# Mutating a minibinder against an Actinomycetes quercetin dioxygenase-like cupin family protein

Target sequence: MPPLGRSALVLLACAAVLSRCAASPAPVATPTPAASPVPVAVEELGAGEQPDGVDVDVDGPTQVVFRRITLAPGAGTGEHCHAGQLVAVVEEGTFTHYAPTYPDGVHVYTAGQSIIEGSGYVHQGVNESDADVVLLVTYVIEEGQPLAQTDLALCDS

Starting binder sequence: MSKYLKMSFFEFLLQNQKKVKSKEEGKQYMKMAAEFLKEKMKKKKGGKKKFRFEFSYGDYDENGNFESSFKMY

Modelled complex:
């Protein structure tokens, strides 16, 4: 066994330097909150149904449903659409969302990021990771309609 | 809430949903959502509530079906 433990003096010096240099995001630690992933991801992901241009039409019968949803590894929602809108937040894990509103048809969300889904288009969410995904979801859906329409003939084509 | 007059319902959801960490906070969030919509509807005729609220916990199974483990109306 090499007695490399005796080089602890060098390791201690490197540890002190590591406190400043190796772990120094200090140049990156220039406070630049403009790179906050949550606000940027929300705006980008609302591209299909922009919340800034939409106030919920509250004149008609509407169900407002809040769900906390757990997706085990490999679980998914399946393809579906909504007769309304929703806001989801990833509370835990890494969530893969497939939708035509993304330039590449898919976006991956992590904890703290929000997802906005609009009416009509087919989409799905999948937990492609090795850990649970937890979503908080507020549905704003026409009363009398399912929260998720799985008859795709009733969705936009 | 003092800014609710300029805030859309979706902005309210975006700001408040992520703060829910427990069943009790979920209940409070749904109460806040109901109050927000009630204030927005004061400018409408009748002012009657046109919303049904539901709060639930659950899991998706392997076939994409949601199974509720907790539900409140």
């Amino acid at each position: 066994m090499p007695p490399l433990g005796r080089s602890a003096l060098v390791l201690l010096a490197c540890a002190a330097v590591l406190s400043r240099c190796a772990a120094s995001p200090a140049p990156v630690a220039t406070p630049t909150p403009a790179a906050s992933p949550v606000p940027v991801a929300v705006e980008e992901l609302g591209a299909g149904e922009q919340p800034d241009g939409v106030d919920v039409d509250v004149d008609g019968p509407t169900q407002v449903v809040f769900r906390r949803i757990t997706l085990a590894p490999g679980a998914g929602t399946g393809e579906h659409c909504h007769a309304g809108q929703l806001v989801a937040v990833v509370e835990e894990g890494t969530f893969t969302h497939y939708a035509p509103t993304y330039p590449d048809g898919v976006h991956v969300y992590t904890a703290g990021q929000s997802i906005i889904e609009g009416s009509g288009y087919v989409h799905q969410g999948v937990n492609e990771s090795d850990a649970d995904v937890v979503l908080l979801v507020t549905y704003v859906i026409e009363e009398g309609q399912p929260l998720a329409q799985t008859d795709l003939a009733l969705c936009d084509s | 809430m003092s800014k609710y007059l300029k805030m859309s319902f979706f902005e309210f959801l975006l700001q408040n949903q992520k703060k829910v960490k427990s069943k009790e906070e979920g209940k409070q969030y749904m109460k806040m959502a109901a109050e927000f919509l009630k204030e927005k509807m004061k400018k409408k005729k009748g002012g009657k509530k046109k919303f049904r609220f539901e709060f639930s916990y659950g899991d998706y199974d392997e076939n994409g079906n949601f199974e509720s483990s907790f539900k409140m109306y």

Every structure and outcome here comes from computational prediction, with nothing measured in an assay.

## Step 1: valine for Leu37, serine for Phe51, arginine for Glu54

The binder takes valine in place of Leu37, serine in place of Phe51 and arginine in place of Glu54. Leu37, in the second helix, grazes the target's Val64, and the loop residue Phe51 rests on the target's Thr62. Glu54, in the first strand, pairs its backbone with the target's Val64 and Phe66.

With these mutations, predicted binding is far weaker than for the starting design, which remains the baseline. No reliable pose emerges. Shrinking two hydrophobic side chains may cost packing, but the three effects cannot be separated.

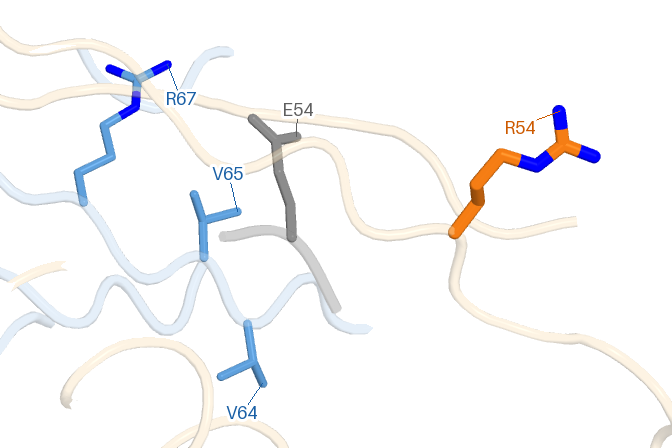
Arginine in place of Glu54 (old side chain gray, new orange), overlaid on the baseline pose beside the target's Val64, Val65 and Arg67 (blue). Each close-up shows one of several predicted models, with close polar atoms joined by dashes; the text goes by what most predictions agree on, which may be fewer bonds.

## Step 2: asparagine for Tyr29, valine for Met30, tyrosine for Phe51

The binder gets asparagine in place of Tyr29, valine in place of Met30 and tyrosine in place of Phe51, which touches the target's Thr62. From the second helix, Tyr29 and Met30 both cover the target's Phe66, and Tyr29 hydrogen-bonds to the target's Thr138.

Predicted binding gets much worse, and the baseline stays. The variant finds no convincing placement, plausibly because the shorter helix side chains leave that aromatic ring uncovered.

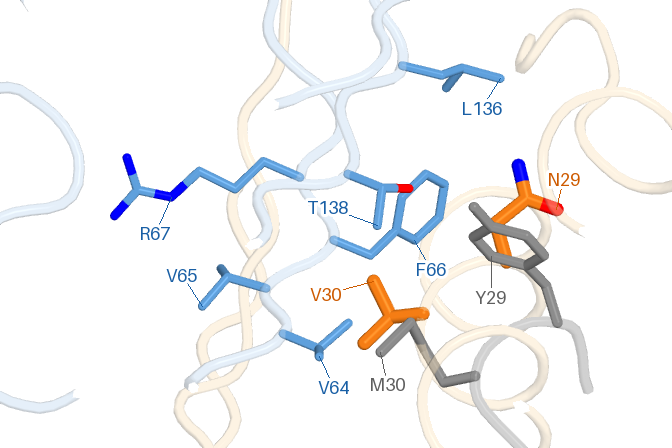
Valine in place of Met30 and asparagine in place of Tyr29, overlaid near the target's Val64, Phe66 and Thr138.

## Step 3: alanine for Leu13, lysine for Glu54 and Gly64

This step puts alanine in place of Leu13 and lysine in place of both Glu54 and Gly64. Leu13, in the first helix, packs against the target's Val87 and Thr138. Glu54 pairs with the target's strand, while the loop residue Gly64 brushes the target's Gly76 and Thr77.

Variant and baseline are predicted to bind about equally, so the mutations are not kept. In a shifted pose, Ala13 retains only the target's Thr138, Lys54 has no lasting contact, and Lys64 reaches the target's Arg68 and Thr70. The binder's Lys21 also gains a salt bridge to the target's Glu91, so gains may offset losses.

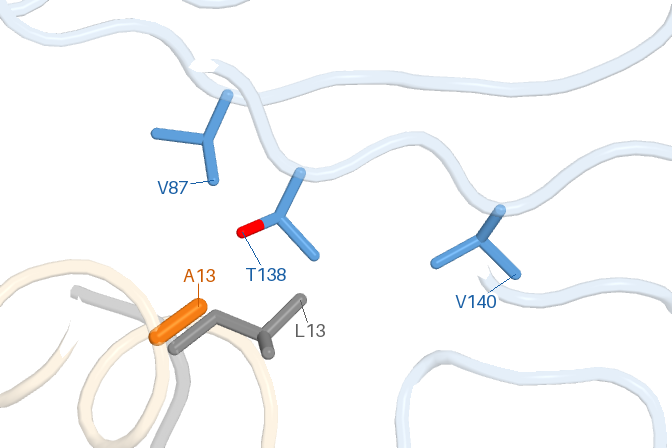
Alanine in place of Leu13, with the target's Val87, Thr138 and Val140.

## Step 4: glutamine for Tyr29, tryptophan for Phe53, leucine for Glu54

The binder receives glutamine in place of Tyr29, tryptophan in place of Phe53 and leucine in place of Glu54. Tyr29 contacts the target's Phe66 and Thr138, while Phe53 and Glu54 lie along the target's strand around Val64.

The variant is predicted to be strongly affinity-lowering and is dropped. Its pose is uncertain. As in step 2, losing the Tyr29 ring is a possible cause, though the bulky tryptophan could also crowd the strand.

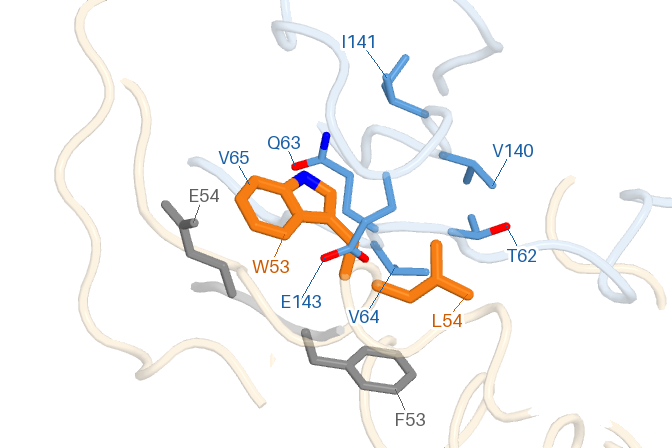
Leucine in place of Glu54 and tryptophan in place of Phe53, overlaid beside the target's Gln63, Val64 and Val65.

## Step 5: alanine for Leu13, lysine for Gln17, leucine for Lys50

Here the binder has alanine in place of Leu13, lysine in place of Gln17 and leucine in place of Lys50. Leu13 touches the target's Val87 and Thr138, and Lys50 pairs its backbone with the target's Thr62. Gln17, in the first helix, hydrogen-bonds to the target's backbone at Val87, Leu136 and Thr138.

With these in place, modelled binding is much weaker than the baseline's, which stands. No dependable pose forms. Since Ala13 is tolerated in step 3, suspicion falls on Lys17: an amide both donates and accepts hydrogen bonds, whereas lysine only donates and brings charge into hydrophobic surroundings.

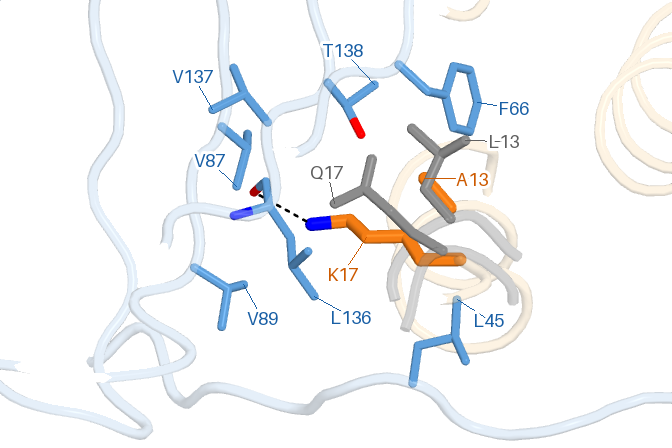
Lysine in place of Gln17 and alanine in place of Leu13, with the target's Val87, Val89, Leu136 and Thr138.

## Step 6: arginine for Lys18, methionine for Arg52, tyrosine for Glu54

The binder carries arginine in place of Lys18, methionine in place of Arg52 and tyrosine in place of Glu54. Lys18, in the first helix, leans on the target's Val89. Arg52 and Glu54 pair with the target's strand, and Arg52 also bonds to the target's Gln63 and Glu143.

Computed binding gets far worse, leaving the baseline unchanged. The model cannot place this variant with confidence. Methionine cannot form arginine's salt bridge to the target's Glu143, which may contribute.

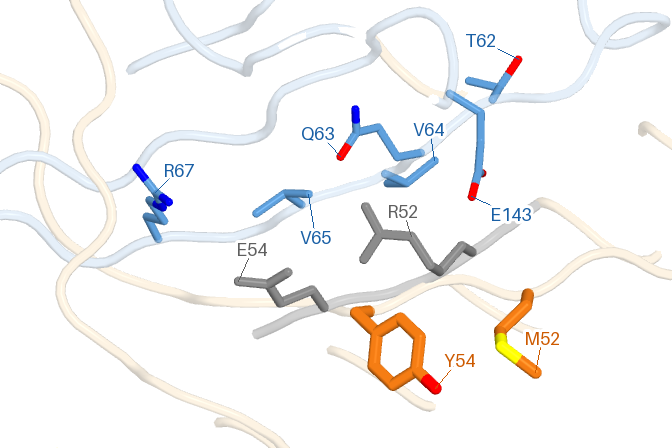
Methionine in place of Arg52 and tyrosine in place of Glu54, overlaid near the target's Gln63, Val65 and Glu143.

## Step 7: phenylalanine for Leu14

The only mutation is phenylalanine in place of the binder's Leu14, a first-helix residue resting against the target's Val87 and Ile116.

Against the baseline, the variant is predicted to bind far more weakly, and leucine stays. No reliable pose is found. Both residues are hydrophobic, so shape is the likely problem: a rigid ring may not fit where leucine does.

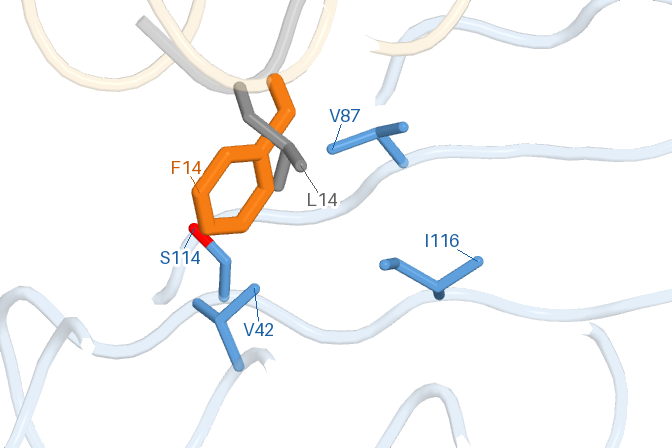
Phenylalanine in place of Leu14, overlaid near the target's Val87, Ser114 and Ile116.

## Step 8: tyrosine for Phe10 and Phe51, alanine for Ser68

The binder takes tyrosine in place of both Phe10 and Phe51, and alanine in place of Ser68. Phe10, in the first helix, packs against the target's Val56, Gln85, Val87 and Val140. Phe51 touches the target's Thr62, and Ser68, in the second strand, has no stable contact.

The variant is predicted to be strongly affinity-enhancing and becomes the baseline. The pose shifts. Tyr10 hydrogen-bonds to the target's Gln85, Tyr51 to the target's Asp59 backbone, and the binder's Lys21 forms a salt bridge with the target's Glu91.

Ala68 now pairs its backbone with the target's Phe66, suggesting that the binder's second strand has taken over from the first. That rearrangement may matter more than either new hydroxyl, and no single mutation can be credited.

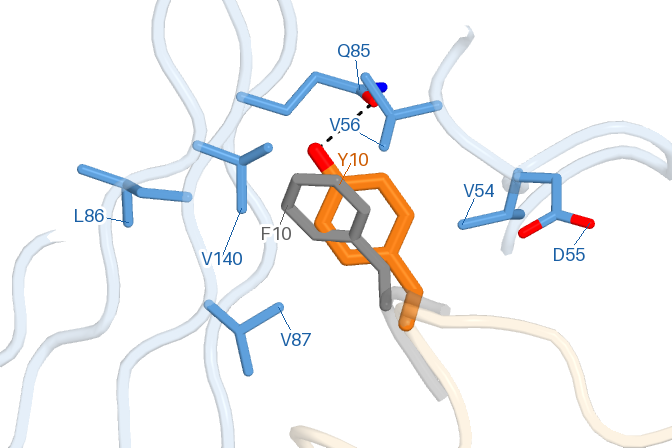
Tyrosine in place of Phe10, with the old binder overlaid on the new pose near the target's Asp55, Gln85 and Val87.

## Step 9: isoleucine for Phe12

This step tries isoleucine in place of the binder's Phe12, a first-helix residue with no persistent target contact.

With isoleucine there, predicted binding is about the same, and the baseline is retained. The pose moves, but Ile12 also stays off the target, which probably explains the tolerance.

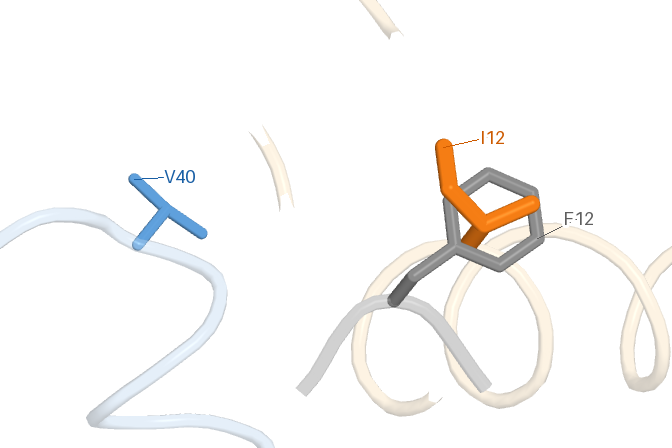
Isoleucine in place of Phe12, with the target's Val40.

## Step 10: leucine for Lys44 and Phe55, aspartate for Lys71

The binder gets leucine in place of both Lys44 and Phe55, and aspartate in place of Lys71. Lys44, in the second helix, forms salt bridges with the target's Asp57 and Asp59, as the second strand's Lys71 does with the target's Glu143. Phe55 no longer holds onto the target.

Predicted binding gets much worse, so the baseline stays. No trustworthy pose results. Removing one positive charge and reversing another probably suits these acidic partners poorly.

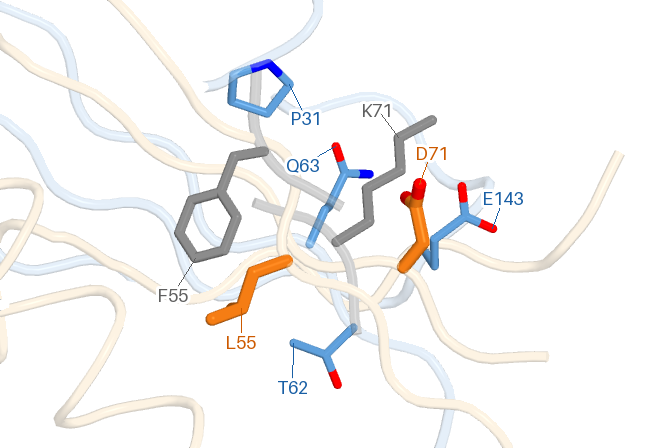
Aspartate in place of Lys71 and leucine in place of Phe55, overlaid with the target's Gln63 and Glu143.

## Step 11: alanine for Gly26

The mutation is alanine in place of the binder's Gly26, which only skims the target's Phe66 from the second helix.

The variant is predicted to bind tighter than the baseline and replaces it. Ala26 packs against that ring, so its methyl group likely fills a small gap, and alanine also favors helices. As the pose adjusts, the binder's Tyr10 trades the target's Gln85 for Ile116, suggesting that its earlier hydrogen bond is dispensable.

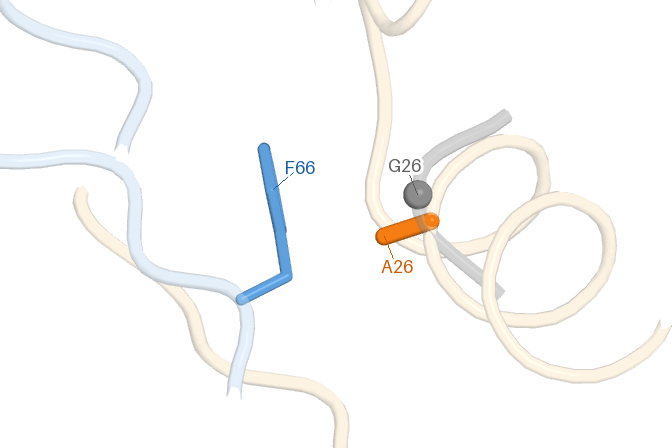
Alanine in place of Gly26, with the target's Phe66.

## Step 12: histidine for Gln17, glutamine for Lys21, lysine for Glu67

The binder receives histidine in place of Gln17, glutamine in place of Lys21 and lysine in place of Glu67. Gln17 hydrogen-bonds to the target's Val87, Val137 and Thr138. Lys21, in a loop, and Glu67, in the second strand, form salt bridges with the target's Glu91 and Arg67, respectively.

The variant is computed to be sharply affinity-lowering and is set aside. In the altered pose, His17 touches the target's Ala88 and Val89 without hydrogen bonds, and both salt bridges disappear. Any of these losses could contribute.

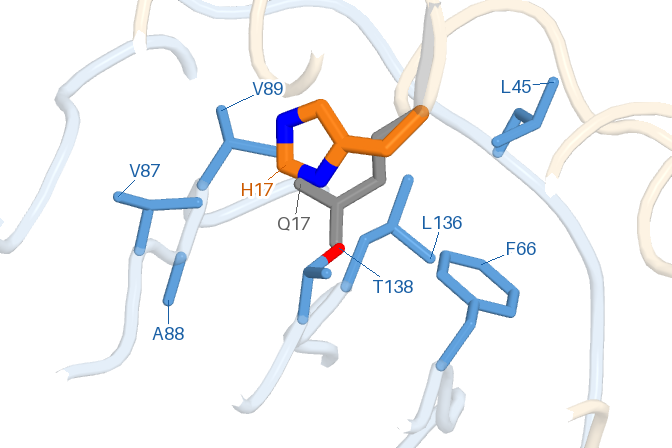
Histidine in place of Gln17, with the old binder overlaid on the new pose near the target's Ala88, Val89 and Thr138.

## Step 13: phenylalanine for Tyr4, lysine for Leu5, arginine for Met41

The binder has phenylalanine in place of Tyr4, lysine in place of Leu5 and arginine in place of Met41. The first two sit in a loop without steady target contacts, while Met41, in the second helix, just reaches the target's Val58.

With these mutations, predicted binding is stronger, and all three enter the baseline. Arg41 hydrogen-bonds to the target's Thr62 and to its backbone at Val58 and Gly60. Phe4 and Lys5 stay off the target, so arginine's long reach and multiple donors are a plausible explanation, though not tested alone.

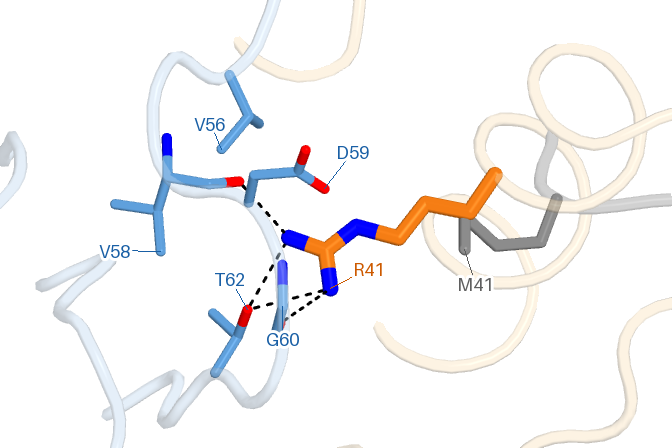
Arginine in place of Met41, with the target's Val58, Gly60 and Thr62.

## Step 14: leucine for Ser8, glutamate for Phe66, arginine for Glu67

The binder takes leucine in place of Ser8, glutamate in place of its own Phe66 and arginine in place of Glu67. Ser8, in a loop, grazes the target's Val54 and Asp55. In the second strand, the binder's Phe66 packs against the target's Phe66 and Arg68, and Glu67 pairs with the target's Arg67.

Modelled binding gets far worse, and the baseline holds. The pose cannot be established. Lost aromatic packing and repulsion between arginines are both plausible causes.

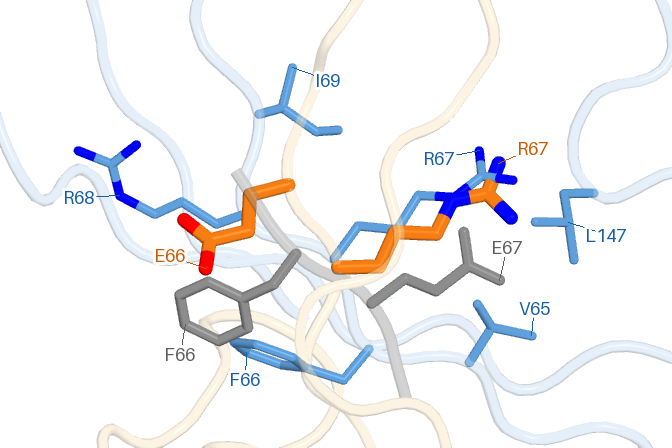
Glutamate in place of the binder's Phe66 and arginine in place of Glu67, overlaid near the target's Phe66, Arg67 and Arg68.

## Step 15: threonine for Val20

This step puts threonine in place of the binder's Val20, a loop residue lying against the target's Phe66.

The variant is predicted to bind much more weakly than the baseline, so valine remains. Thr20 still touches the ring, but the pose shifts and the binder's Leu13 loses the target's Val87. The contacts hardly explain so large a drop, though burying a hydroxyl against an aromatic surface may be costly.

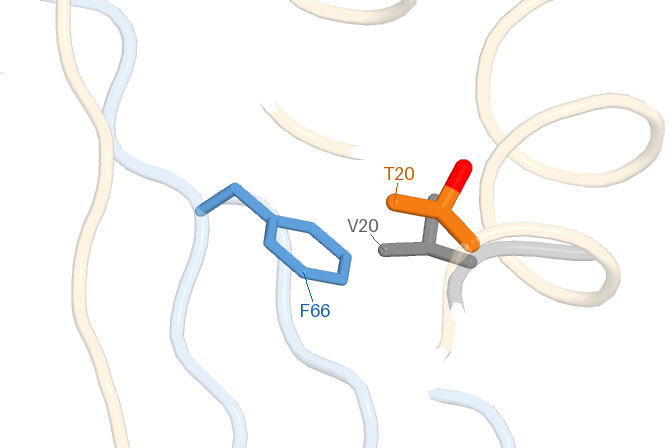
Threonine in place of Val20, with the old binder overlaid on the new pose beside the target's Phe66.

## Step 16: glutamine for Arg41, glycine for Asn65, phenylalanine for Ala68

The binder gets glutamine in place of Arg41, glycine in place of Asn65 and phenylalanine in place of Ala68. Arg41 bonds to the target's Val58, Gly60 and Thr62. In the second strand, Asn65 hydrogen-bonds to the target's Arg68 and Thr70, and Ala68 pairs with the target's Phe66.

The variant is predicted to be strongly affinity-lowering and is not kept. The pose moves, Gln41 has no lasting contact, and Gly65 merely brushes the target's Arg68, although Phe68 keeps the backbone pairing. Losing both sets of side-chain hydrogen bonds is the likely cost.

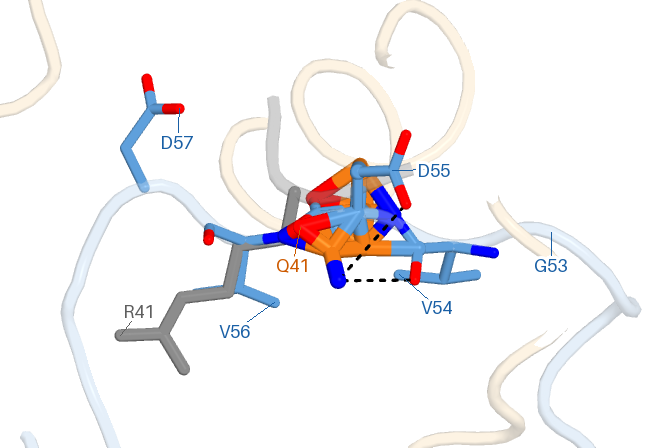
Glutamine in place of Arg41, with the old binder overlaid on the new pose near the target's Asp55, Val56 and Asp57.

## What this target wants from a binder

The best design comes from step 13 and is predicted to bind far better than the start. It carries Phe4, Lys5, Tyr10, Ala26, Arg41, Tyr51 and Ala68.

Final binder sequence: MSKFKKMSFYEFLLQNQKKVKSKEEAKQYMKMAAEFLKEKRKKKKGGKKKYRFEFSYGDYDENGNFEASFKMY

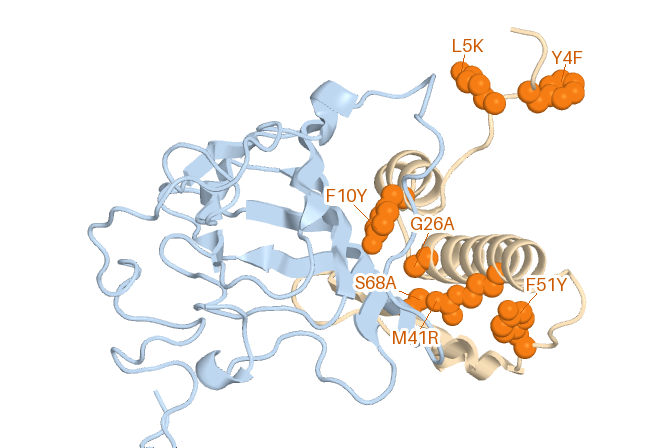
The final complex, with the target pale blue, the binder pale orange and side chains that differ from the start as orange spheres.

The predictions favor a binder strand that pairs with the target's backbone from Thr62 to Arg68, together with nonpolar cover for the target's Phe66. The binder's Val20, Ala26, Tyr29, Met30 and Phe66 supply that cover. From the first helix, Phe9, Tyr10, Leu13 and Leu14 pack over the patch around the target's Val56, Val87 and Val140.

Among polar binder residues, the models favor glutamine at 17 to reach the target's backbone, arginine at 41 for the target's loop around Gly60, and asparagine at 65 near the target's Arg68 and Thr70. They also favor complementary charges: the binder's Lys21, Glu67 and Lys71 face the target's Glu91, Arg67 and Glu143, respectively. These preferences are less certain because each is tested alongside other mutations.

The clearest things to avoid, according to the predictions, are an aromatic ring at binder position 14 and a polar side chain at 20. Replacing Gln17, shrinking Tyr29 or reversing interface charges also accompanies large predicted losses.